User: A strand threonine in the Zn-ribbon domain-containing OB-fold protein from Halomicroarcula marina offers hydrogen bonds from both backbone and side chain. How does this 70-residue minibinder sit around it?

Target: MSPDQDQRRGHDAFLDAVDADDAFYVECSNGHGSLPPRRACPHCGDQQLAERSLPETGRVQAHTVVHVPTEEFAGRAPYVTAIADFGPVTLTGLVVDSRAEDVENGMTVAVDTDETPEGDTSALVFVPR

Starting binder: SLEEEMERLLESAKGKSIEELIKLALKAREIFYKKLVRGAKGEERKEKAREFWRGYQYFMFQMQDVLNSQ

This is the structural model for those sequences.
């Protein structure tokens, strides 16, 4: 399996786990958390890796409002891309169930899956808590 | 190519702060949109939009590797 196909399978598997309410991250024997899954810890090279349950909530560390061209996304813009700290790992995703202007750094969120603005591709999302 | 651009953007992400990375994600989104969706119409546009979202989600997923490898 090519590296690109392998990484896309890892992305799909992670989203499936989130959808099943079983989100995970990878932890090495030295306690470093990481995602996406790799064969070795990106911090220290340790190859003793285990899946751990992702904490139920994290906090937005940074966000940006994405304005899209109006004609093709008129009912779905603007949207928010965010980086959120879940403790052992930091994740990227889209913030949903909130007006774009109401998203703030420090905001508590949980992971979920949702369709992208085009309606047929799954995305990692952050839902306010 | 889009793949070459993605690799270049991910390499440039190394060592950047969280604030710089969120801006890089916005820049990457704009580059992917321009290359795939801008100018397409009808059913072709829908297919290119799907390709755009798959690539952008994949880029954001790979950027997590940078975020978590400091």
């Amino acid at each position: 399996m090519s590296p690109d196909q392998d990484q896309r399978r890892g992305h799909d598997a992670f989203l499936d786990a989130v959808d099943a309410d079983d989100a995970f991250y990878v932890e090495c024997s030295n306690g470093h958390g990481s995602l996406p899954p790799r064969r070795a810890c990106p911090h220290c090279g340790d190859q003793q890796l285990a899946e751990r349950s992702l904490p139920e909530t994290g906090r937005v560390q940074a966000h940006t409002v994405v304005h899209v061209p109006t004609e093709e996304f008129a009912g779905r813009a603007p949207y928010v891309t965010a980086i959120a700290d879940f403790g052992p790992v930091t994740l990227t995703g889209l913030v949903v169930d909130s007006r774009a202007e109401d998203v703030e750094n420090g905001m508590t969120v949980a992971v979920d899956t949702d369709e992208t603005p085009e309606g047929d591709t799954s995305a990692l999302v952050f839902v306010p808590r | 190519s889009l793949e070459e651009e993605m690799e270049r953007l991910l390499e440039s992400a190394k060592g950047k702060s969280i604030e710089e990375l969120i801006k890089l994600a916005l820049k990457a989104r704009e580059i992917f949109y321009k290359k795939l969706v801008r100018g397409a119409k009808g059913e072709e546009r829908k297919e290119k939009a799907r390709e755009f979202w798959r690539g952008y989600q994949y880029f954001m997923f790979q950027m997590q590797d940078v975020l978590n490898s400091q």

Expert: That is target Thr92, which bonds to Met60 and Gln64 on binder helix 3, while helix 2 covers neighbouring strands. All structures and outcomes here are computed, not measured.

User: Would p.Ile22Tyr make the binder better?

Expert: Probably not; it looks far worse. Ile22, on helix 2, nestles against target residues 62–64 and 81–83. Tyrosine yields no reliable pose, perhaps because its ring cannot fit.

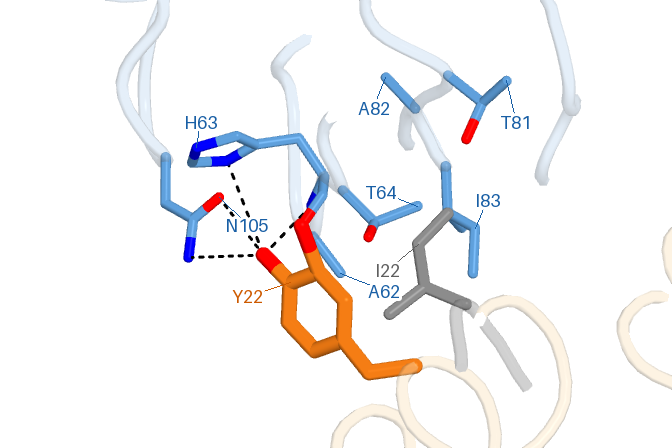
Mutation p.Ile22Tyr, old side chain gray and new orange, with target residues including His63 and Ile83 in blue. Here and below, any dashes link polar atoms that lie close in one sampled model; only those that persist from model to model count as bonds in the text.

User: Rate p.Ala49Ser/p.Arg54Ile as positive, negative, or null for affinity.

Expert: Negative, most likely. On helix 3, position 49 still meets target Glu118 and 54 still grazes target Thr121. Binder Gln62 loses a hydrogen bond to target Gln7, but the cause is unclear.

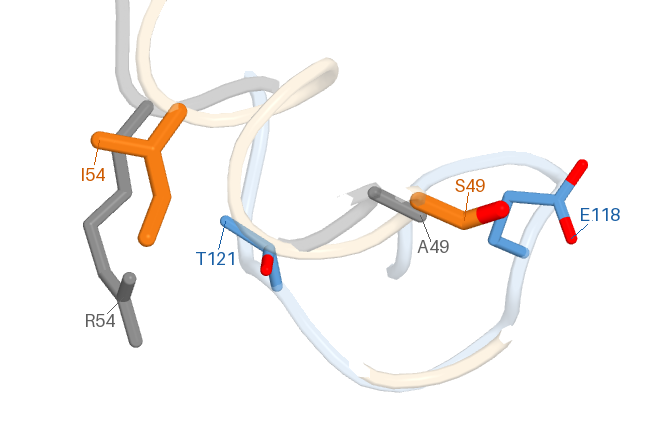
Mutations p.Ala49Ser/p.Arg54Ile with target Glu118 and Thr121.

User: Would the p.Tyr58Arg variant lose grip?

Expert: No, its predicted grip stays about the same. Arginine trades target Gln7 for Asp4 and remains beside target Arg8, so attraction and repulsion may cancel.

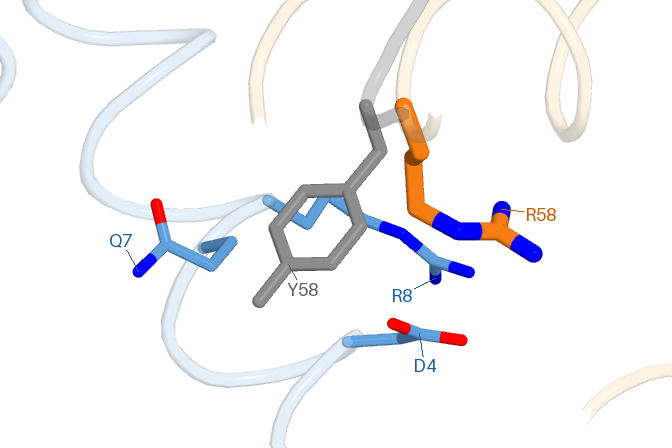
Mutation p.Tyr58Arg with target Asp4, Gln7 and Arg8.

User: Is p.Ile18Pro beneficial, detrimental, or neutral?

Expert: Beneficial, by prediction, making this the best design so far. Proline keeps isoleucine's contacts with target Gln61 and Ile83, and binder Trp53 gains target Leu94. The rigid ring may steady the start of helix 2.

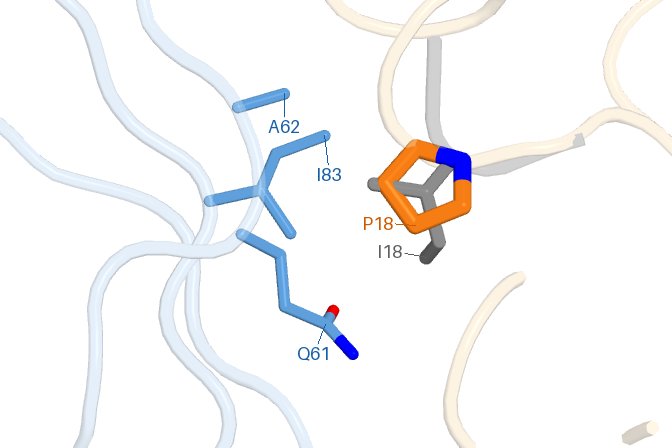
Mutation p.Ile18Pro with target Gln61 and Ile83.

User: With Pro18 kept, would p.Tyr33Leu/p.Phe52Trp help?

Expert: Probably not; it looks worse. Leucine on helix 2 retains contact with target Pro69, but the larger ring at 52 leaves target Phe73 for Pro69. Either mutation could be responsible.

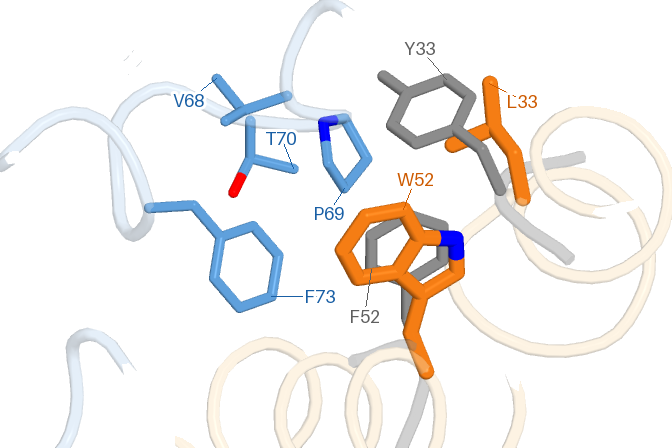
Mutations p.Tyr33Leu/p.Phe52Trp with target Pro69 and Phe73.

User: How does p.Leu21Met/p.Arg50Asp/p.Gln64Ser rate for affinity?

Expert: Null, most likely. Binder Met21 eases off target Ile83, and binder Asp50 sits near the like-charged target Asp120. Serine keeps glutamine's bond to the target Thr92 backbone, suggesting that the lost side-chain bond is dispensable.

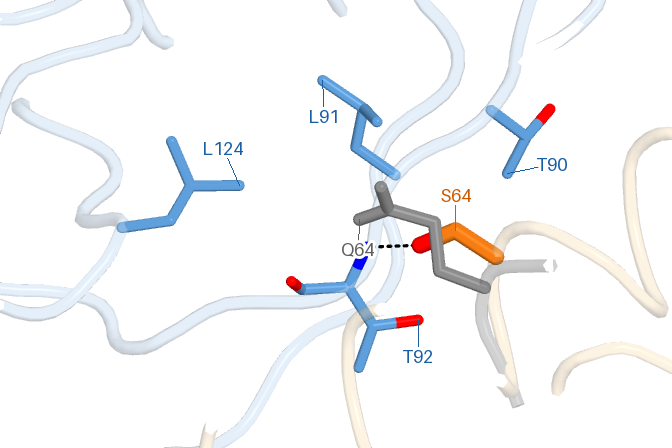
Mutation p.Gln64Ser with target Leu91 and Thr92.

User: Would p.Arg29Met loosen the grip?

Expert: No, the modelled grip holds about steady. Both side chains reach from helix 2 to target Val66, a nonpolar contact that apparently needs no charge.

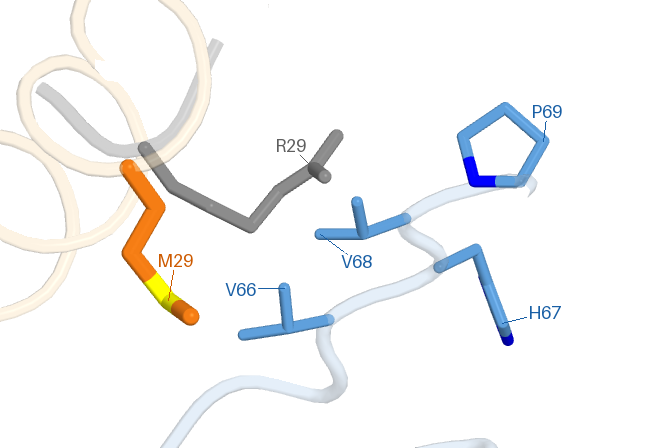
Mutation p.Arg29Met with target Val66 and Val68.

User: Choose a label for p.Tyr33Asn/p.Phe52Tyr.

Expert: Strongly detrimental, as predicted. The short asparagine only brushes target Pro69, and the new tyrosine at 52 leaves target Phe73. Added polarity may suit this nonpolar patch poorly.

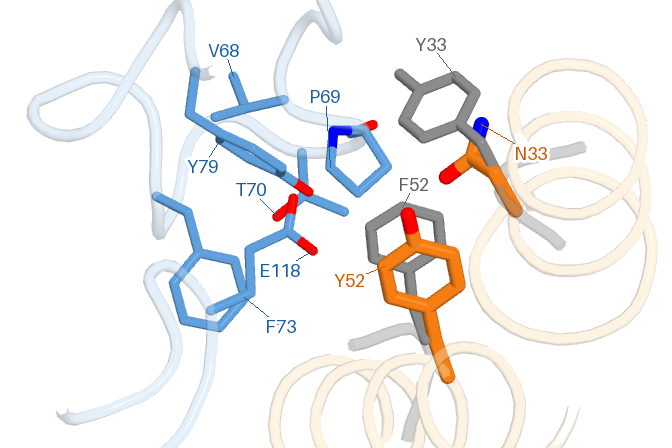
Mutations p.Tyr33Asn/p.Phe52Tyr with target Pro69, Phe73 and Tyr79.

User: Would p.Met60Leu/p.Phe61Trp make it better?

Expert: Probably, yes, and both join the best design so far. Leucine stays against target Thr92, though without the backbone bond. Tryptophan keeps target His11 and Pro36, leaves Gln7, and adds Gly10, Phe14, Leu35 and Pro37. Broader coverage may help, but neither mutation is tested alone.

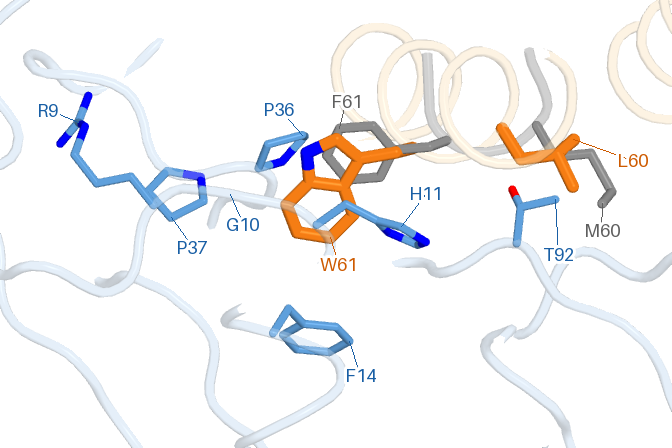
Mutations p.Met60Leu/p.Phe61Trp with target His11, Phe14, Pro36 and Thr92.

User: Rate p.Met63Asp for affinity.

Expert: Strongly negative, most likely. Methionine lies against target Ile83 and Thr92, whereas aspartate finds no lasting partner. A charge there probably sheds water without compensation.

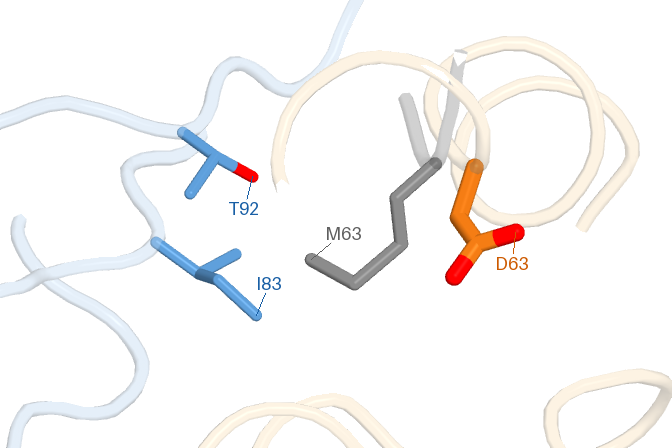
Mutation p.Met63Asp with target Ile83 and Thr92.

User: Would the p.Ile22Thr/p.Glu30Asp/p.Val37Ile variant lose grip?

Expert: Yes, its grip is expected to loosen. Threonine, smaller and more polar, loses target Thr81 and Ala82. Binder positions 30 and 37 make no stable contact before or after, so 22 is the likeliest cause, though unproven.

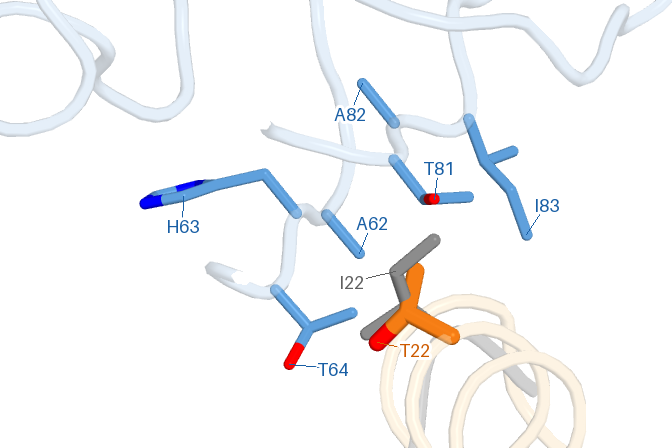
Mutation p.Ile22Thr with target Thr81, Ala82 and Ile83.

User: Would p.Arg29Tyr/p.Trp61Phe be an improvement?

Expert: Probably not; it looks unchanged. Tyrosine gives up arginine's hydrogen bond to target Tyr79 but gains Val68, while phenylalanine covers only target His11 and Leu15. Tryptophan thus seems optional, unless the mutations offset each other.

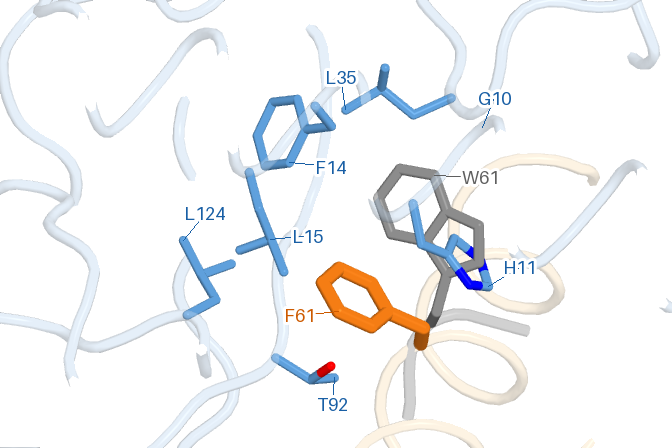
Mutation p.Trp61Phe with target His11, Phe14 and Leu15.

User: Which label fits p.Pro18Ser/p.Leu60His/p.Asn68Ala?

Expert: Severely detrimental, by prediction. Serine loses target Gln61, and histidine sets a polar ring against target Thr92. Alanine, at the end of helix 3, cannot make asparagine's hydrogen bonds to the target backbone at Leu35 and Thr90. All three could contribute.

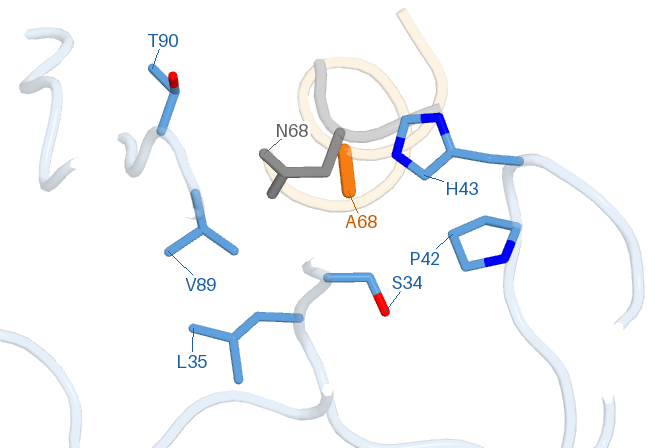
Mutation p.Asn68Ala with target Leu35, His43 and Thr90.

User: Rate p.Arg29His/p.Ala49Ile/p.Met63Leu for affinity.

Expert: Positive, most likely, so all three enter the best design so far. Histidine preserves the contact with target Val66 and the bond to Tyr79. Position 49 shifts from target Glu118 to Glu72, while leucine leaves target Ile83 and merely skims Thr92. Binder Arg54 gains a salt bridge to target Asp120, but no single mutation can take the credit.

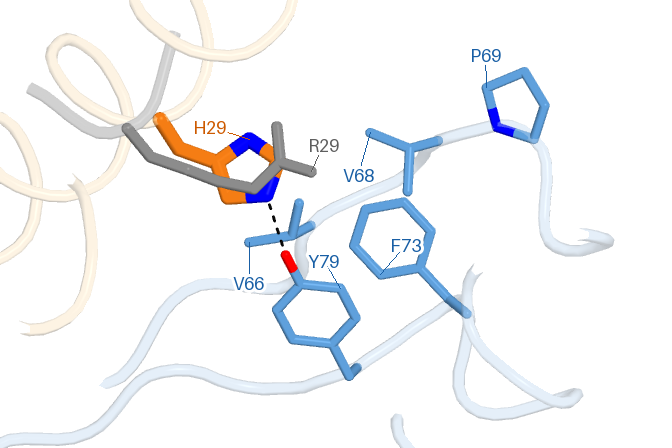
Mutation p.Arg29His with target Val66 and Tyr79.

User: Would p.Leu36Val/p.Phe52Leu cost any grip?

Expert: No, the computed grip is about the same. Binder position 36 stays clear of the target. Leucine at 52 scarcely reaches target Phe73, but binder Ile49 now meets that ring, perhaps compensating.

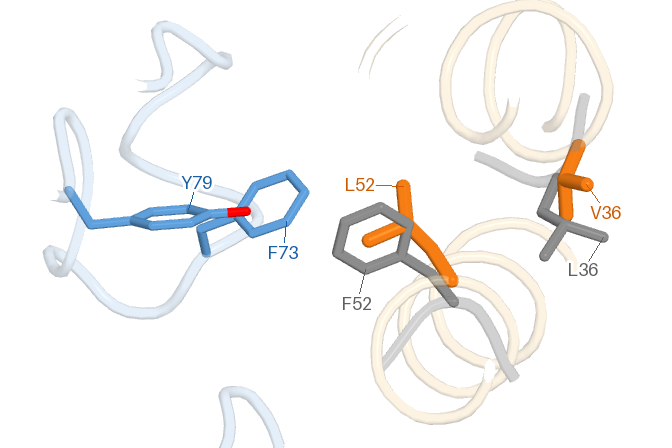
Mutations p.Leu36Val/p.Phe52Leu with target Phe73 and Tyr79.

User: Choose a label for p.Ile22Ala/p.Tyr58Asn/p.Leu60Phe.

Expert: Highly detrimental, as modelled. Alanine retains only target Ala62 and His63, plausibly leaving a hollow. Binder position 58 has no stable partner either way, and phenylalanine extends to target Gly93 and Leu94 without the backbone bond to Thr92.

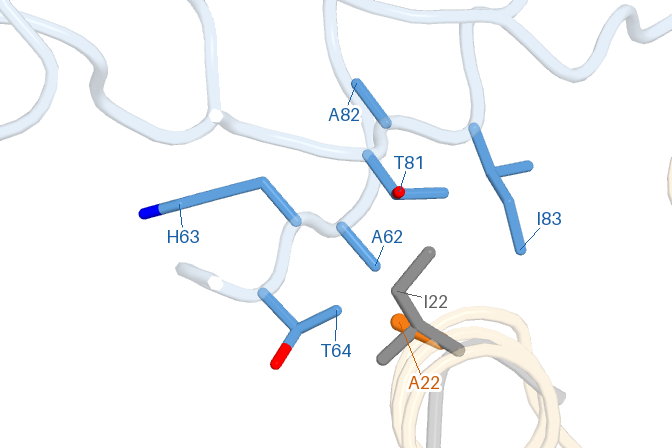
Mutation p.Ile22Ala with target Ala62, His63 and Ile83.

User: Would p.Phe52Gln/p.Leu67Glu improve it?

Expert: Probably not; it looks worse. Glutamine loses target Phe73, and glutamate keeps target Thr90 but loses Ile83. Both put polar groups where helix 3 had nonpolar contacts, which may explain the decline.

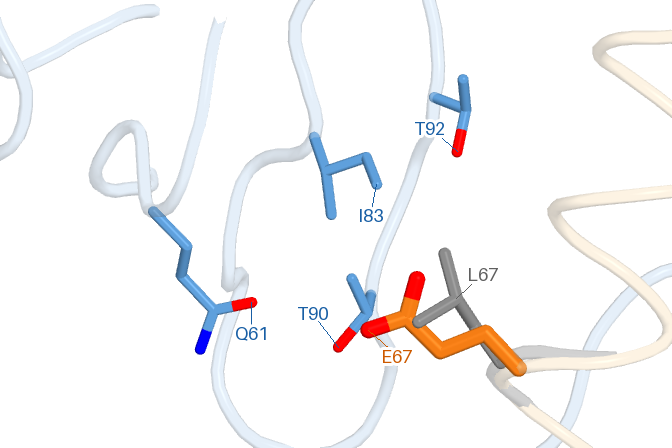
Mutation p.Leu67Glu with target Ile83 and Thr90.

User: How does p.Leu21Ala/p.Leu26Lys rate for affinity?

Expert: Null, most likely. Both leucines are peripheral, and alanine still grazes target Ile83. Lysine meets target Thr64 and bonds to the Val65 backbone, perhaps too exposed to water to add much.

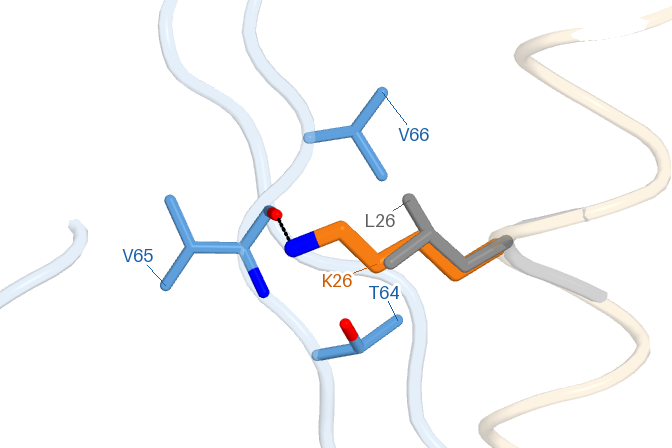
Mutation p.Leu26Lys with target Thr64, Val65 and Val66.

User: Would the p.Leu21Ala/p.Tyr33Phe variant lose grip?

Expert: No, its predicted grip hardly changes. Alanine again grazes target Ile83. Phenylalanine keeps target Val68 and adds Thr70, suggesting that the tyrosine hydroxyl is unnecessary.

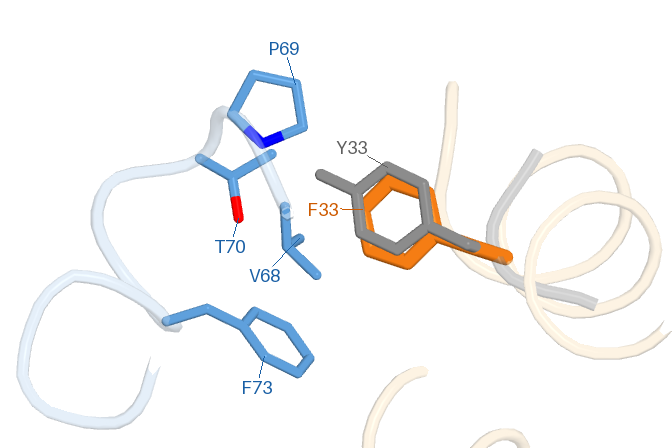
Mutation p.Tyr33Phe with target Val68 and Thr70.

User: Which design is best overall?

Expert: The one carrying p.Ile18Pro/p.Arg29His/p.Ala49Ile/p.Met60Leu/p.Phe61Trp/p.Met63Leu. It is predicted to be far better than the start, with a confidently modelled interface.

Final binder: SLEEEMERLLESAKGKSPEELIKLALKAHEIFYKKLVRGAKGEERKEKIREFWRGYQYFLWQLQDVLNSQ

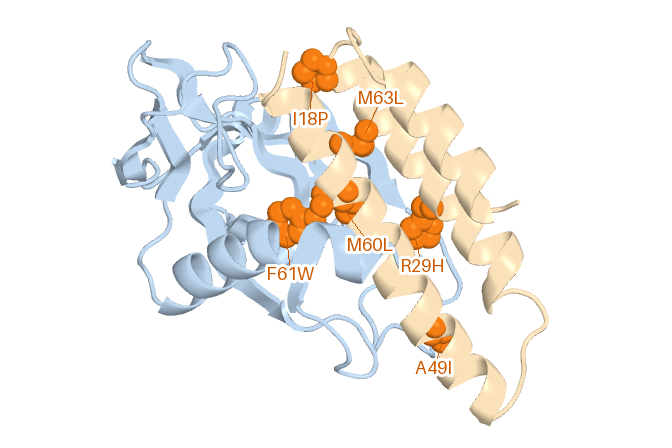
The final complex, target pale blue and binder pale orange, with changed side chains as orange spheres.

User: What does this target want from a binder?

Expert: On helix 2, the predictions favor Pro18 beside target Gln61 and Ile83, and a snug Ile22 against the strands. Binder position 29 accepts several side chains against target Val66, while 33 fares best as tyrosine or phenylalanine.

On helix 3, they favor nonpolar residues at 52, 60, 63 and 67, facing target Phe73, Thr92 and Ile83, and an aromatic at 61 by target His11. Binder Gln64 and Asn68 supply hydrogen bonds to the target backbone. Binder Trp53 rests on target Tyr79, and arginines pair with target Glu72, Glu118 and Asp120, though no variant isolates those roles.

The clearest things to avoid are tyrosine at binder position 22 and aspartate at 63. Variants with several mutations also caution, less directly, against shrinking 22, putting polar residues at 52, 60 or 67, and removing the ring at 33 or the amide at 68.